# An antibody Fv against a Roadblock/LAMTOR2 domain protein

Target, a Roadblock/LAMTOR2 domain-containing protein from Eubacteriales: MIVSEEMKSVIKLITELDGYKCHGLVNYKKGVSALNEDSNPTDQSNFFPQQCTSIINTLFSSLKNLNGGTPNKLIVESSNMTMLIAIVNDTYFCGIGLEPNIDYQKASLALETLRKAIKLQY

Starting antibody Fv, heavy chain (H:) and light chain (L:), each numbered sequentially from 1: VH: EVQLVESGGGLVQPGGSLRLSCATSGFTFSELAMSWVRQPPGKALEWLGFINSKAQGETTEYSASVKGRFSISRDNSQSILYLQMNTLRAEDSATYYCARLKTFTGKLDYWGQGTSVTVSS VL: DIVMTQSPSSLAVSAGEKVTMSCKSSQSLFSKEFNQEALAWYQQKPGQSPKLLIYWADDRASGVPDRFTGSGSGTDFTLTINGVQAEDLAVYYCKQSYSLFTFGGGTKLELK

Here is the predicted structure of the unmutated complex.
């Protein structure tokens, strides 16, 4: 099978993060998930494709209006979660959902590993 | 800016051997898998095999039609992909393309212009 | 081994018409790992090398016009061209990537 163990290895790096809740790859042109993990199959814990798409599209608009360039990464910290999102290209973003009060360096590295792998191999 | 250029095609007798090259530029060659695809004149595309990236151990897979006769290798320092073809037969006559492979999706996103191989007495 | 069957083998249409062409696989192409159908479409214009049009059954590759639409699931897939243009004259190949790779036999699109 061409689907490589590389993708499973990258996902394992993410799912082993302390405070891990969910991860995703989203086609934000369509507002749908482009990646599913059967070993952790909860729609409620996935990166809510439509909602995150709306946020990302608003961010693109806002930065354009401010001459801020294009968005690259979004970090959202709420009372009940930390959400990290990285823009991959004009079609996809990837993300990790975690409990609050996490190791930002470790989570950021995992996110960048996922983004790089998707950008390179997807 | 991504460019793939095949070379080494020509006329060869049945039972002979030929090595094709695919020179690449515009991307970090060692990071991506590469594939060979052929097309006999007037016929459909036929996938031949791939070689994985350096990080994935440069492992290879082949179609049943060429397994044991063809060998894919790569020179990451020169950014060149190779196809060694042995024990050639008339049915191996085709245009041979190299293509860049994205392993998560299976897509062949960039292709060379092809090099022609004719196996004839 | 997965067999890919395309139909029709050729068709002729007038510019501006809507065309559909079929690709059927001998087994399901659904990848649970990616939640996607491991099916792509390639366009080969006369005298040219193939060009990727569609991957994951319905995702357009970069720079591919909106008139090209992929659809289908499981074993039955369709490429649709909505408003055929002169530059669309080509042979269209489907390819499975579920287990290694297999191309279909192609559908040749001709203009009347």
């Amino acid at each position: 099978m061409i689907v490589s163990e590389e993708m499973k290895s990258v996902i394992k790096l993410i799912t082993e993060l302390d405070g891990y809740k969910c991860h995703g790859l989203v086609n934000y042109k369509k507002g749908v998930s482009a990646l599913n993990e059967d070993s952790n199959p909860t729609d409620q814990s996935n990166f809510f494709p439509q909602q995150c798409t709306s946020i990302i599209n608003t961010l693109f608009s806002s930065l354009k209006n401010l001459n801020g360039g294009t968005p690259n990464k979004l970090i959202v910290e709420s009372s009940n979660m930390t959400m990290l999102i990285a823009i991959v290209n004009d079609t996809y973003f990837c993300g990790i959902g975690l409990e609050p009060n996490i190791d930002y360096q470790k989570a950021s590295l995992a996110l960048e590993t996922l983004r790089k792998a998707i950008k390179l191999q997807y | 800016e991504v460019q793939l250029v095949e070379s080494g095609g020509g006329l060869v007798q049945p039972g002979g051997s030929l090595r094709l090259s695919c020179a690449t530029s515009g991307f970090t060659f060692s990071e991506l898998a590469m594939s060979w695809v052929r097309q006999p004149p007037g016929k459909a595309l036929e996938w031949l095999g791939f070689i994985n990236s350096k990080a994935q151990g440069e492992t290879t897979e082949y179609s049943a039609s060429v397994k044991g006769r063809f060998s894919i290798s790569r020179d990451n320092s020169q950014s060149i992909l190779y196809l060694q073809m042995n024990t050639l037969r008339a049915e191996d006559s085709a245009t041979y393309y190299c293509a860049r492979l994205k392993t998560f999706t299976g897509k062949l996103d960039y292709w060379g212009q092809g090099t022609s191989v004719t196996v004839s007495s | 081994d997965i067999v890919m069957t395309q139909s029709p083998s050729s068709l002729a249409v007038s510019a501006g018409e809507k065309v559909t062409m079929s690709c059927k696989s001998s087994q399901s192409l659904f990848s649970k790992e990616f939640n996607q159908e491991a099916l792509a479409w390639y366009q080969q214009k006369p005298g040219q090398s193939p060009k990727l049009l569609i991957y994951w059954a319905d995702d357009r590759a970069s720079g591919v016009p909106d008139r090209f639409t992929g659809s289908g699931s499981g074993t039955d897939f369709t490429l649709t061209i909505n408003g055929v243009q002169a530059e669309d004259l080509a042979v269209y190949y489907c390819k499975q990537s579920y287990s290694l790779f297999t191309f279909g036999g192609g559908t040749k699109l001709e203009l009347k």

The outcomes below come from computed interface predictions, not measured affinities, and the structures are computed too.

## H:CDR1, the H:CDR3 tip and L:CDR1

Trial 1 combined three substitutions in the starting design: H:L32R, H:F104P and L:S97R. H:Leu32 rested on target Leu120. H:Phe104, in CDR3, covered target Glu6, Met7, Ala117, Ile118, Gln121 and Tyr122, and its backbone hydrogen-bonded with that of Gln121. L:Ser97 only grazed target Ile2. The triple variant came out far behind in the prediction, so the starting design stayed the current lead. The model could not place the complex with confidence, leaving no new contacts to read. One plausible contributor is proline's lack of a backbone N–H, but the three changes cannot be separated.

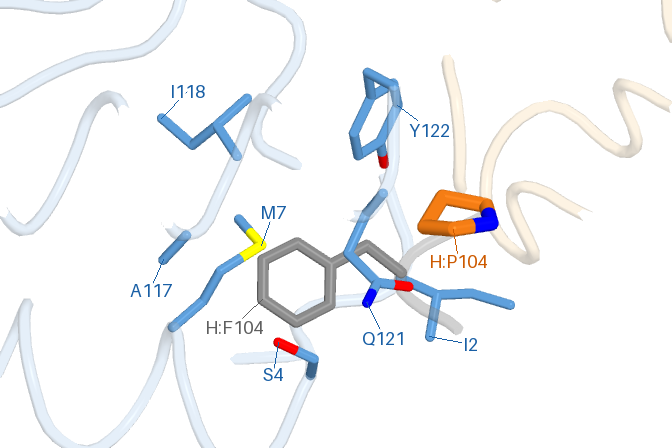
H:F104P, with the old side chain gray, the new one orange and target residues blue, including Met7, Gln121 and Tyr122. Each close-up shows one of several predicted models, with close polar atoms joined by dashes; the description keeps to bonds found in a majority of the models.

Trial 2 made one substitution, H:L32V, at the CDR1 residue resting on target Leu120. Predicted affinity was about the same, and the current lead was kept. H:Val32 made only a slight contact with target Leu120. Valine is smaller but still nonpolar, which may be why so little changed.

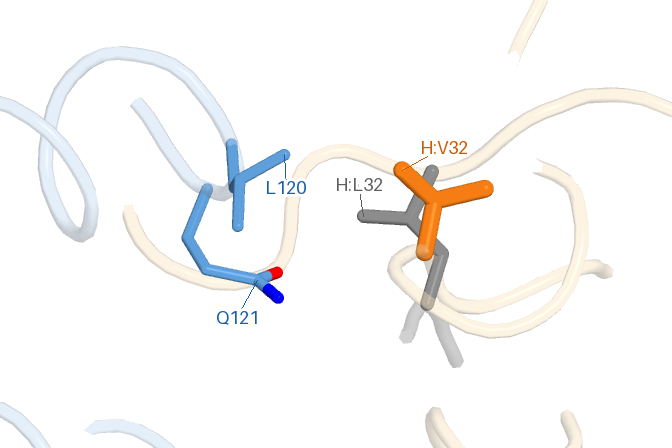
H:L32V beside target Leu120 and Gln121.

Trial 3 paired H:L32P with L:N35L. H:Leu32 again lay against target Leu120, while L:Asn35, in CDR1, sat against target Asn36. The pair was a far poorer predicted binder and was dropped. No reliable pose emerged. Proline may have strained the H:CDR1 backbone, since valine at the same position had done no harm, but the light-chain change could equally be to blame.

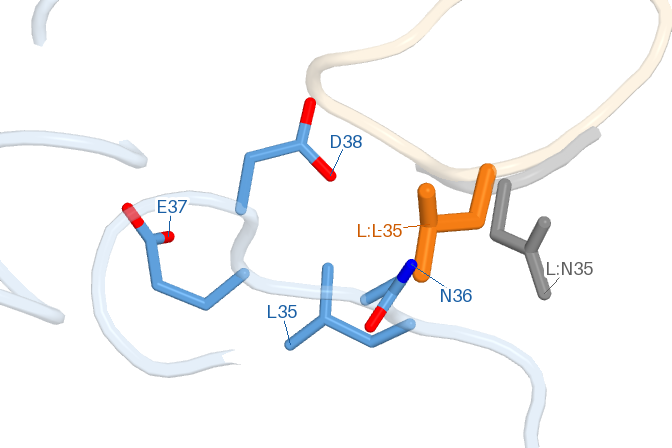
L:N35L near target Leu35 and Asn36, with the variant laid onto the earlier design's pose.

## H:CDR3 and the L:CDR3 aromatics

Trial 4 paired H:F104I with L:Y98W. H:Phe104 had the broad contacts described in trial 1; L:Tyr98, in CDR3, lay against target Met1. Predicted affinity rose, and the double variant became the current lead. H:Ile104 touched target Ser4, Met7, Gln121 and Tyr122 and kept its backbone pairing with Gln121. L:Trp98 formed a backbone-to-backbone hydrogen bond with Met1. Isoleucine may suit this nonpolar patch with less bulk, though the gain belongs to the pair.

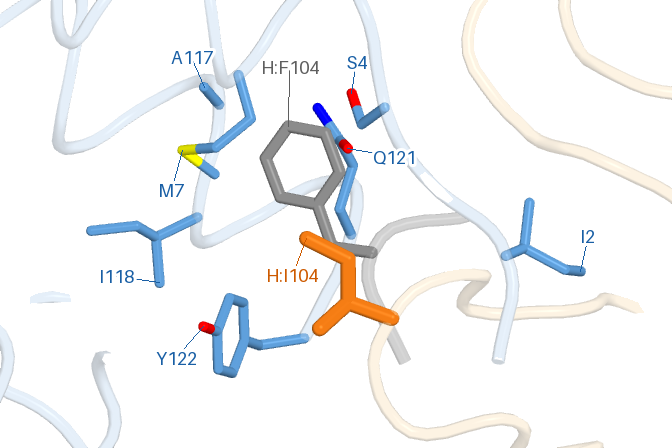
H:F104I among target residues including Ser4, Met7, Gln121 and Tyr122.

Trial 5 tested H:I104W, L:E33T and L:F101W together. H:Ile104 had the contacts just listed. L:Glu33 touched target Asn36 and bonded to it through its own backbone, and L:Phe101 brushed target Ile2. The triple variant came out behind in the prediction, and the current lead was retained. H:Trp104 kept the Gln121 backbone pairing and reached target Met7, Val10, Ala117 and Tyr122; L:Thr33 paired backbone-to-backbone with Asn36, and L:Trp101 lay more fully against Ile2. These contacts do not explain the loss.

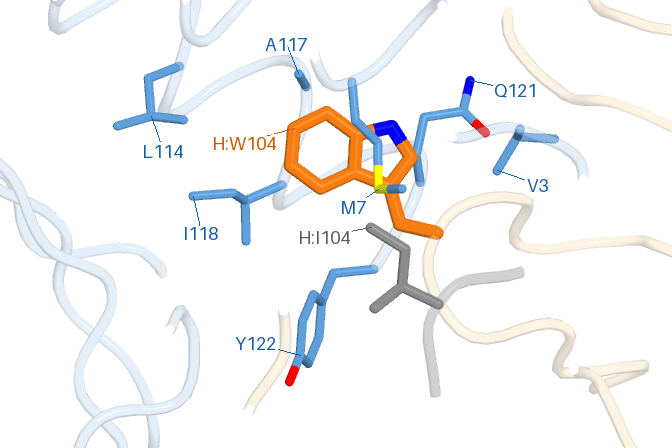
H:I104W among target residues including Met7, Ala117, Gln121 and Tyr122.

## H:CDR1 charge and the light-chain loops

Trial 6 joined H:E31M to L:F34L. In the current lead, H:Glu31 formed a salt bridge with target Lys116 and touched Leu120, while L:Phe34 lay against target Met1. Predicted affinity fell sharply, and neither change was kept. The new complex had no dependable pose. Methionine cannot replace glutamate's negative charge opposite Lys116, a likely cost, but the contribution of L:F34L is unresolved.

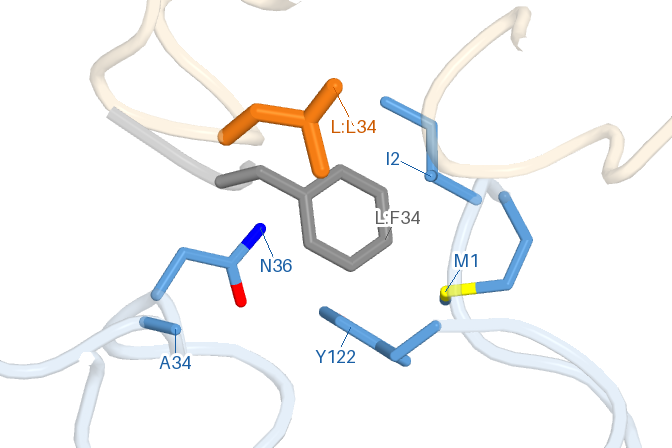
L:F34L near target Met1, Ala34 and Tyr122.

Trial 7 brought together L:E33G, L:D59E and L:F101Y. L:Glu33 contacted target Asn36 through both side chain and backbone. L:Asp59, in CDR2, hydrogen-bonded to target Asn27 and formed a salt bridge with Lys30. L:Phe101 brushed Ile2. The set was a far poorer predicted binder, and the current lead stood. Its pose was too uncertain to show new contacts. Glutamate preserves the charge at L:59, so charge loss there cannot be the reason; the cause remains open.

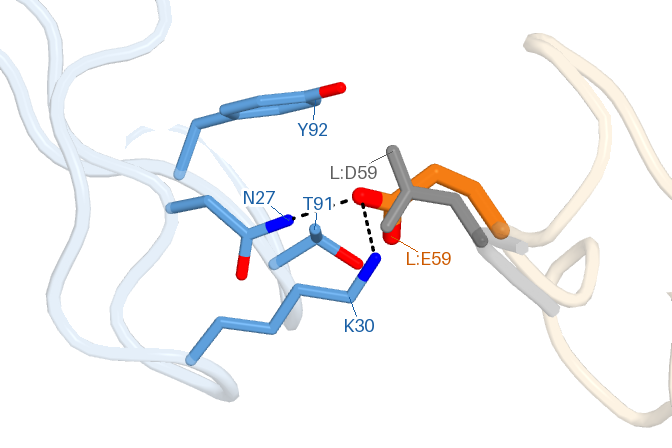
L:D59E near target Asn27, Lys30 and Tyr92.

Trial 8 made the single substitution L:Q36S in CDR1, where L:Gln36 had no steady contact with the target. The variant came out ahead in the prediction and became the current lead. L:Ser36 made no steady contact either. Nearby, L:Phe34 gained contact with target Leu35 and Tyr122, and the L:Asn35 side chain bonded to the backbone of Ser33. Other contacts were lost, including the L:Glu33 backbone bond to Asn36. The smaller serine may have let the loop resettle.

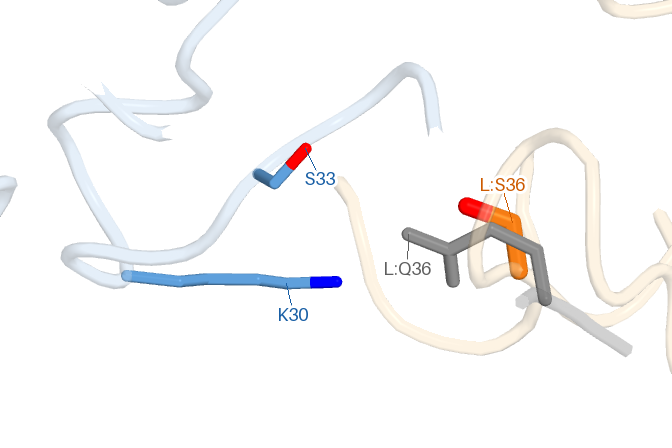
L:Q36S near target Lys30 and Ser33.

Trial 9 combined L:F34Y with L:S97A. L:Phe34 now lay against target Met1, Leu35 and Tyr122, and L:Ser97 grazed Met1. Predicted affinity was essentially unchanged, so the current lead carried on. L:Tyr34 touched the same three residues, and L:Ala97 still grazed Met1. Tyrosine keeps the aromatic ring, which probably preserved the contact.

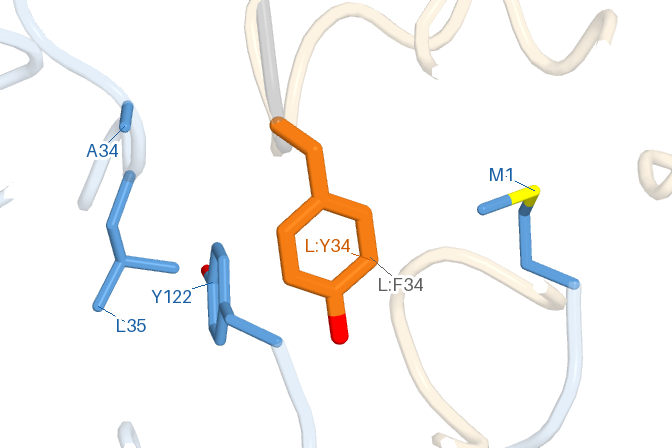
L:F34Y against target Met1, Leu35 and Tyr122.

## H:CDR3 together with L:CDR2

Trial 10 changed three residues: H:I104V, L:W56F and L:D59P. H:Ile104 touched target Ser4, Gln121 and Tyr122 and paired with the Gln121 backbone. L:Trp56 lay against Met1 and hydrogen-bonded to Tyr92. L:Asp59 held Asn27 by a hydrogen bond and Lys30 by a salt bridge. Predicted affinity was higher, and all three changes entered the current lead. H:Val104 kept the backbone pairing and its contact with Gln121 and Tyr122; L:Phe56 touched Met1 and Tyr122; L:Pro59 rested on Thr91. L:Asp58 still formed a salt bridge with Lys30, which may have softened the loss of L:Asp59's charge. No single change can claim the gain.

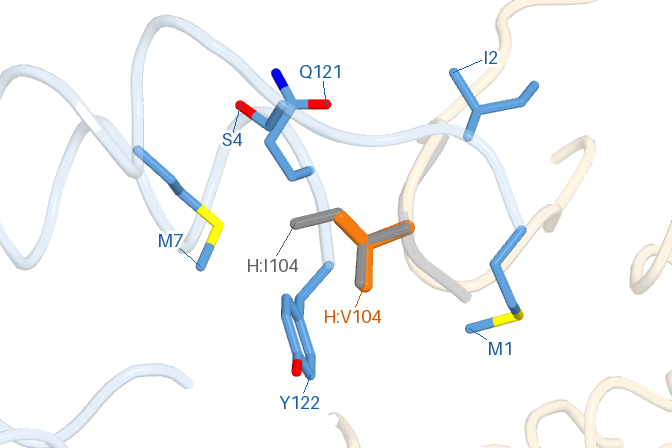
H:I104V near target residues including Ser4, Met7, Gln121 and Tyr122.

## Revisiting the CDR loops

Trial 11 paired L:K32H with L:N35D. The L:Lys32 backbone hydrogen-bonded to target Asn36, and the L:Asn35 side chain to the backbone of Ser33. The pair came out far behind in the prediction, leaving the current lead in place. L:His32 and L:Asp35 kept only faint contact with Asn36 and Ser33, and both hydrogen bonds were gone. Aspartate's added negative charge may suit this spot poorly, though the two effects are entangled.

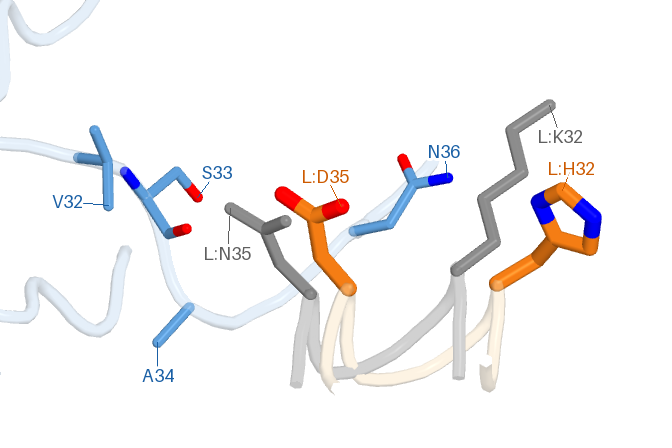
L:N35D and L:K32H near target Ser33 and Asn36.

Trial 12 tested H:V104I alone. H:Val104 touched target Gln121 and Tyr122 and paired with the Gln121 backbone. Predicted affinity was about the same, and valine remained in the current lead. H:Ile104 kept those contacts and added Met7, while H:Lys107 lost its packing against Tyr122. Both side chains are compact and nonpolar, which probably makes them interchangeable here.

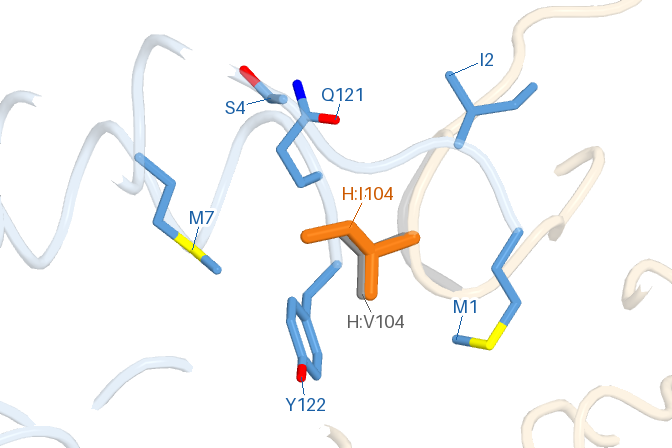
H:V104I near target Met7, Gln121 and Tyr122.

Trial 13 combined H:F50L, L:D58Y and L:F101L. H:Phe50, in CDR2, and L:Phe101 both lay against target Ile2; L:Asp58 formed a salt bridge with Lys30. The combination was a far poorer predicted binder and was set aside. The antibody shifted on the target: H:Leu50 only skimmed Val3, L:Leu101 touched Val3, and L:Tyr58 met Ser39. Tyrosine lacks the negative charge that had faced Lys30, a probable part of the loss.

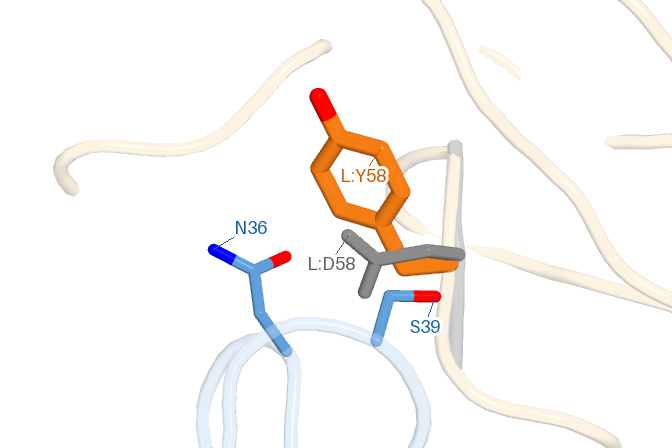
L:D58Y near target Asn36 and Ser39, with the old binder laid onto the new pose.

Trial 14 paired L:S31A with L:F34S. L:Ser31 touched target Met1, and L:Phe34 touched Met1 and Leu35. Predicted affinity dropped greatly, and the current lead was unchanged. L:Ala31 had no steady contact, and L:Ser34 only grazed Ala34 and Tyr122. L:Phe56 and L:Trp98 also lost their packing against Met1. Serine cannot replace phenylalanine's broad nonpolar surface, a likely reason, although L:S31A may have contributed.

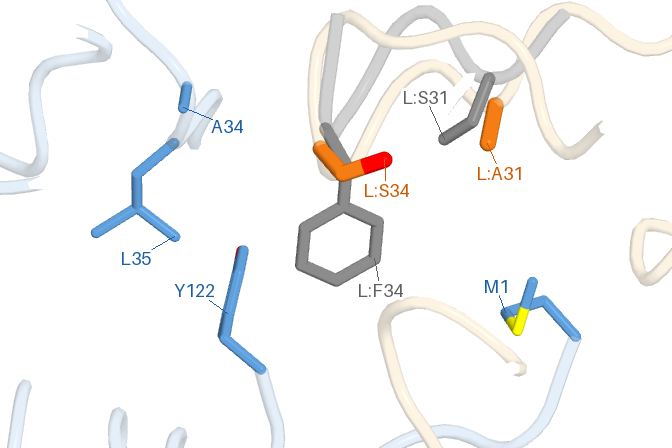
L:F34S and L:S31A near target Met1, Leu35 and Tyr122.

## The resulting interface

The best design was the one reached in trial 10, carrying H:F104V, L:Q36S, L:W56F, L:D59P and L:Y98W. It was a far better predicted binder than the starting Fv.

VH: EVQLVESGGGLVQPGGSLRLSCATSGFTFSELAMSWVRQPPGKALEWLGFINSKAQGETTEYSASVKGRFSISRDNSQSILYLQMNTLRAEDSATYYCARLKTVTGKLDYWGQGTSVTVSS VL: DIVMTQSPSSLAVSAGEKVTMSCKSSQSLFSKEFNSEALAWYQQKPGQSPKLLIYFADPRASGVPDRFTGSGSGTDFTLTINGVQAEDLAVYYCKQSWSLFTFGGGTKLELK

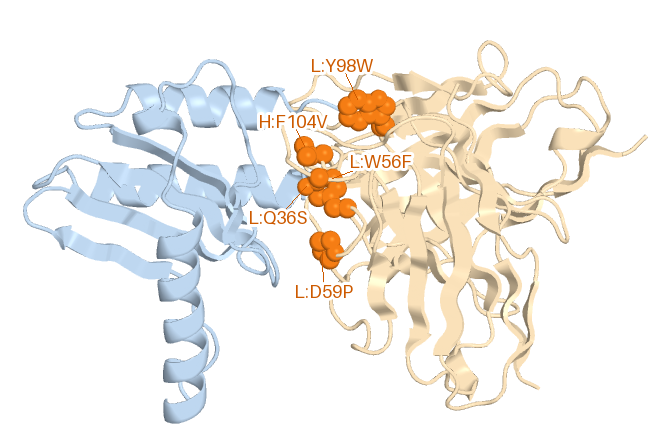
The final complex, target pale blue and binder pale orange, with side chains that differ from the start as orange spheres.

## What this target wants from a binder

The predictions favor an H:CDR3 that pairs with the backbone of target Gln121 and places a compact nonpolar residue at H:104. Valine and isoleucine performed alike there; tryptophan and proline appeared only in losing combinations. At H:32, leucine or valine serves, while arginine and proline are doubtful.

Around target Met1, they favor an aromatic residue at L:34: phenylalanine and tyrosine looked equivalent, and leucine and serine each accompanied large losses. Tryptophan at L:98 and phenylalanine at L:56 belong to the best design, but their separate worth is untested. Phenylalanine at H:50 and L:101 contacts Ile2 and seems best kept, though its replacements were only tried in groups.

Negative charge appears useful at H:31, facing Lys116, and at L:58, facing Lys30. At L:59 it is not essential, since proline was part of a predicted gain. L:Asn35 seems worth keeping for its bond to the Ser33 backbone; leucine and aspartate there both came with large losses. Serine at L:36 improved the prediction without touching the target, a reminder that a loop's own residues can matter. Most other cautions come from combined changes and remain provisional.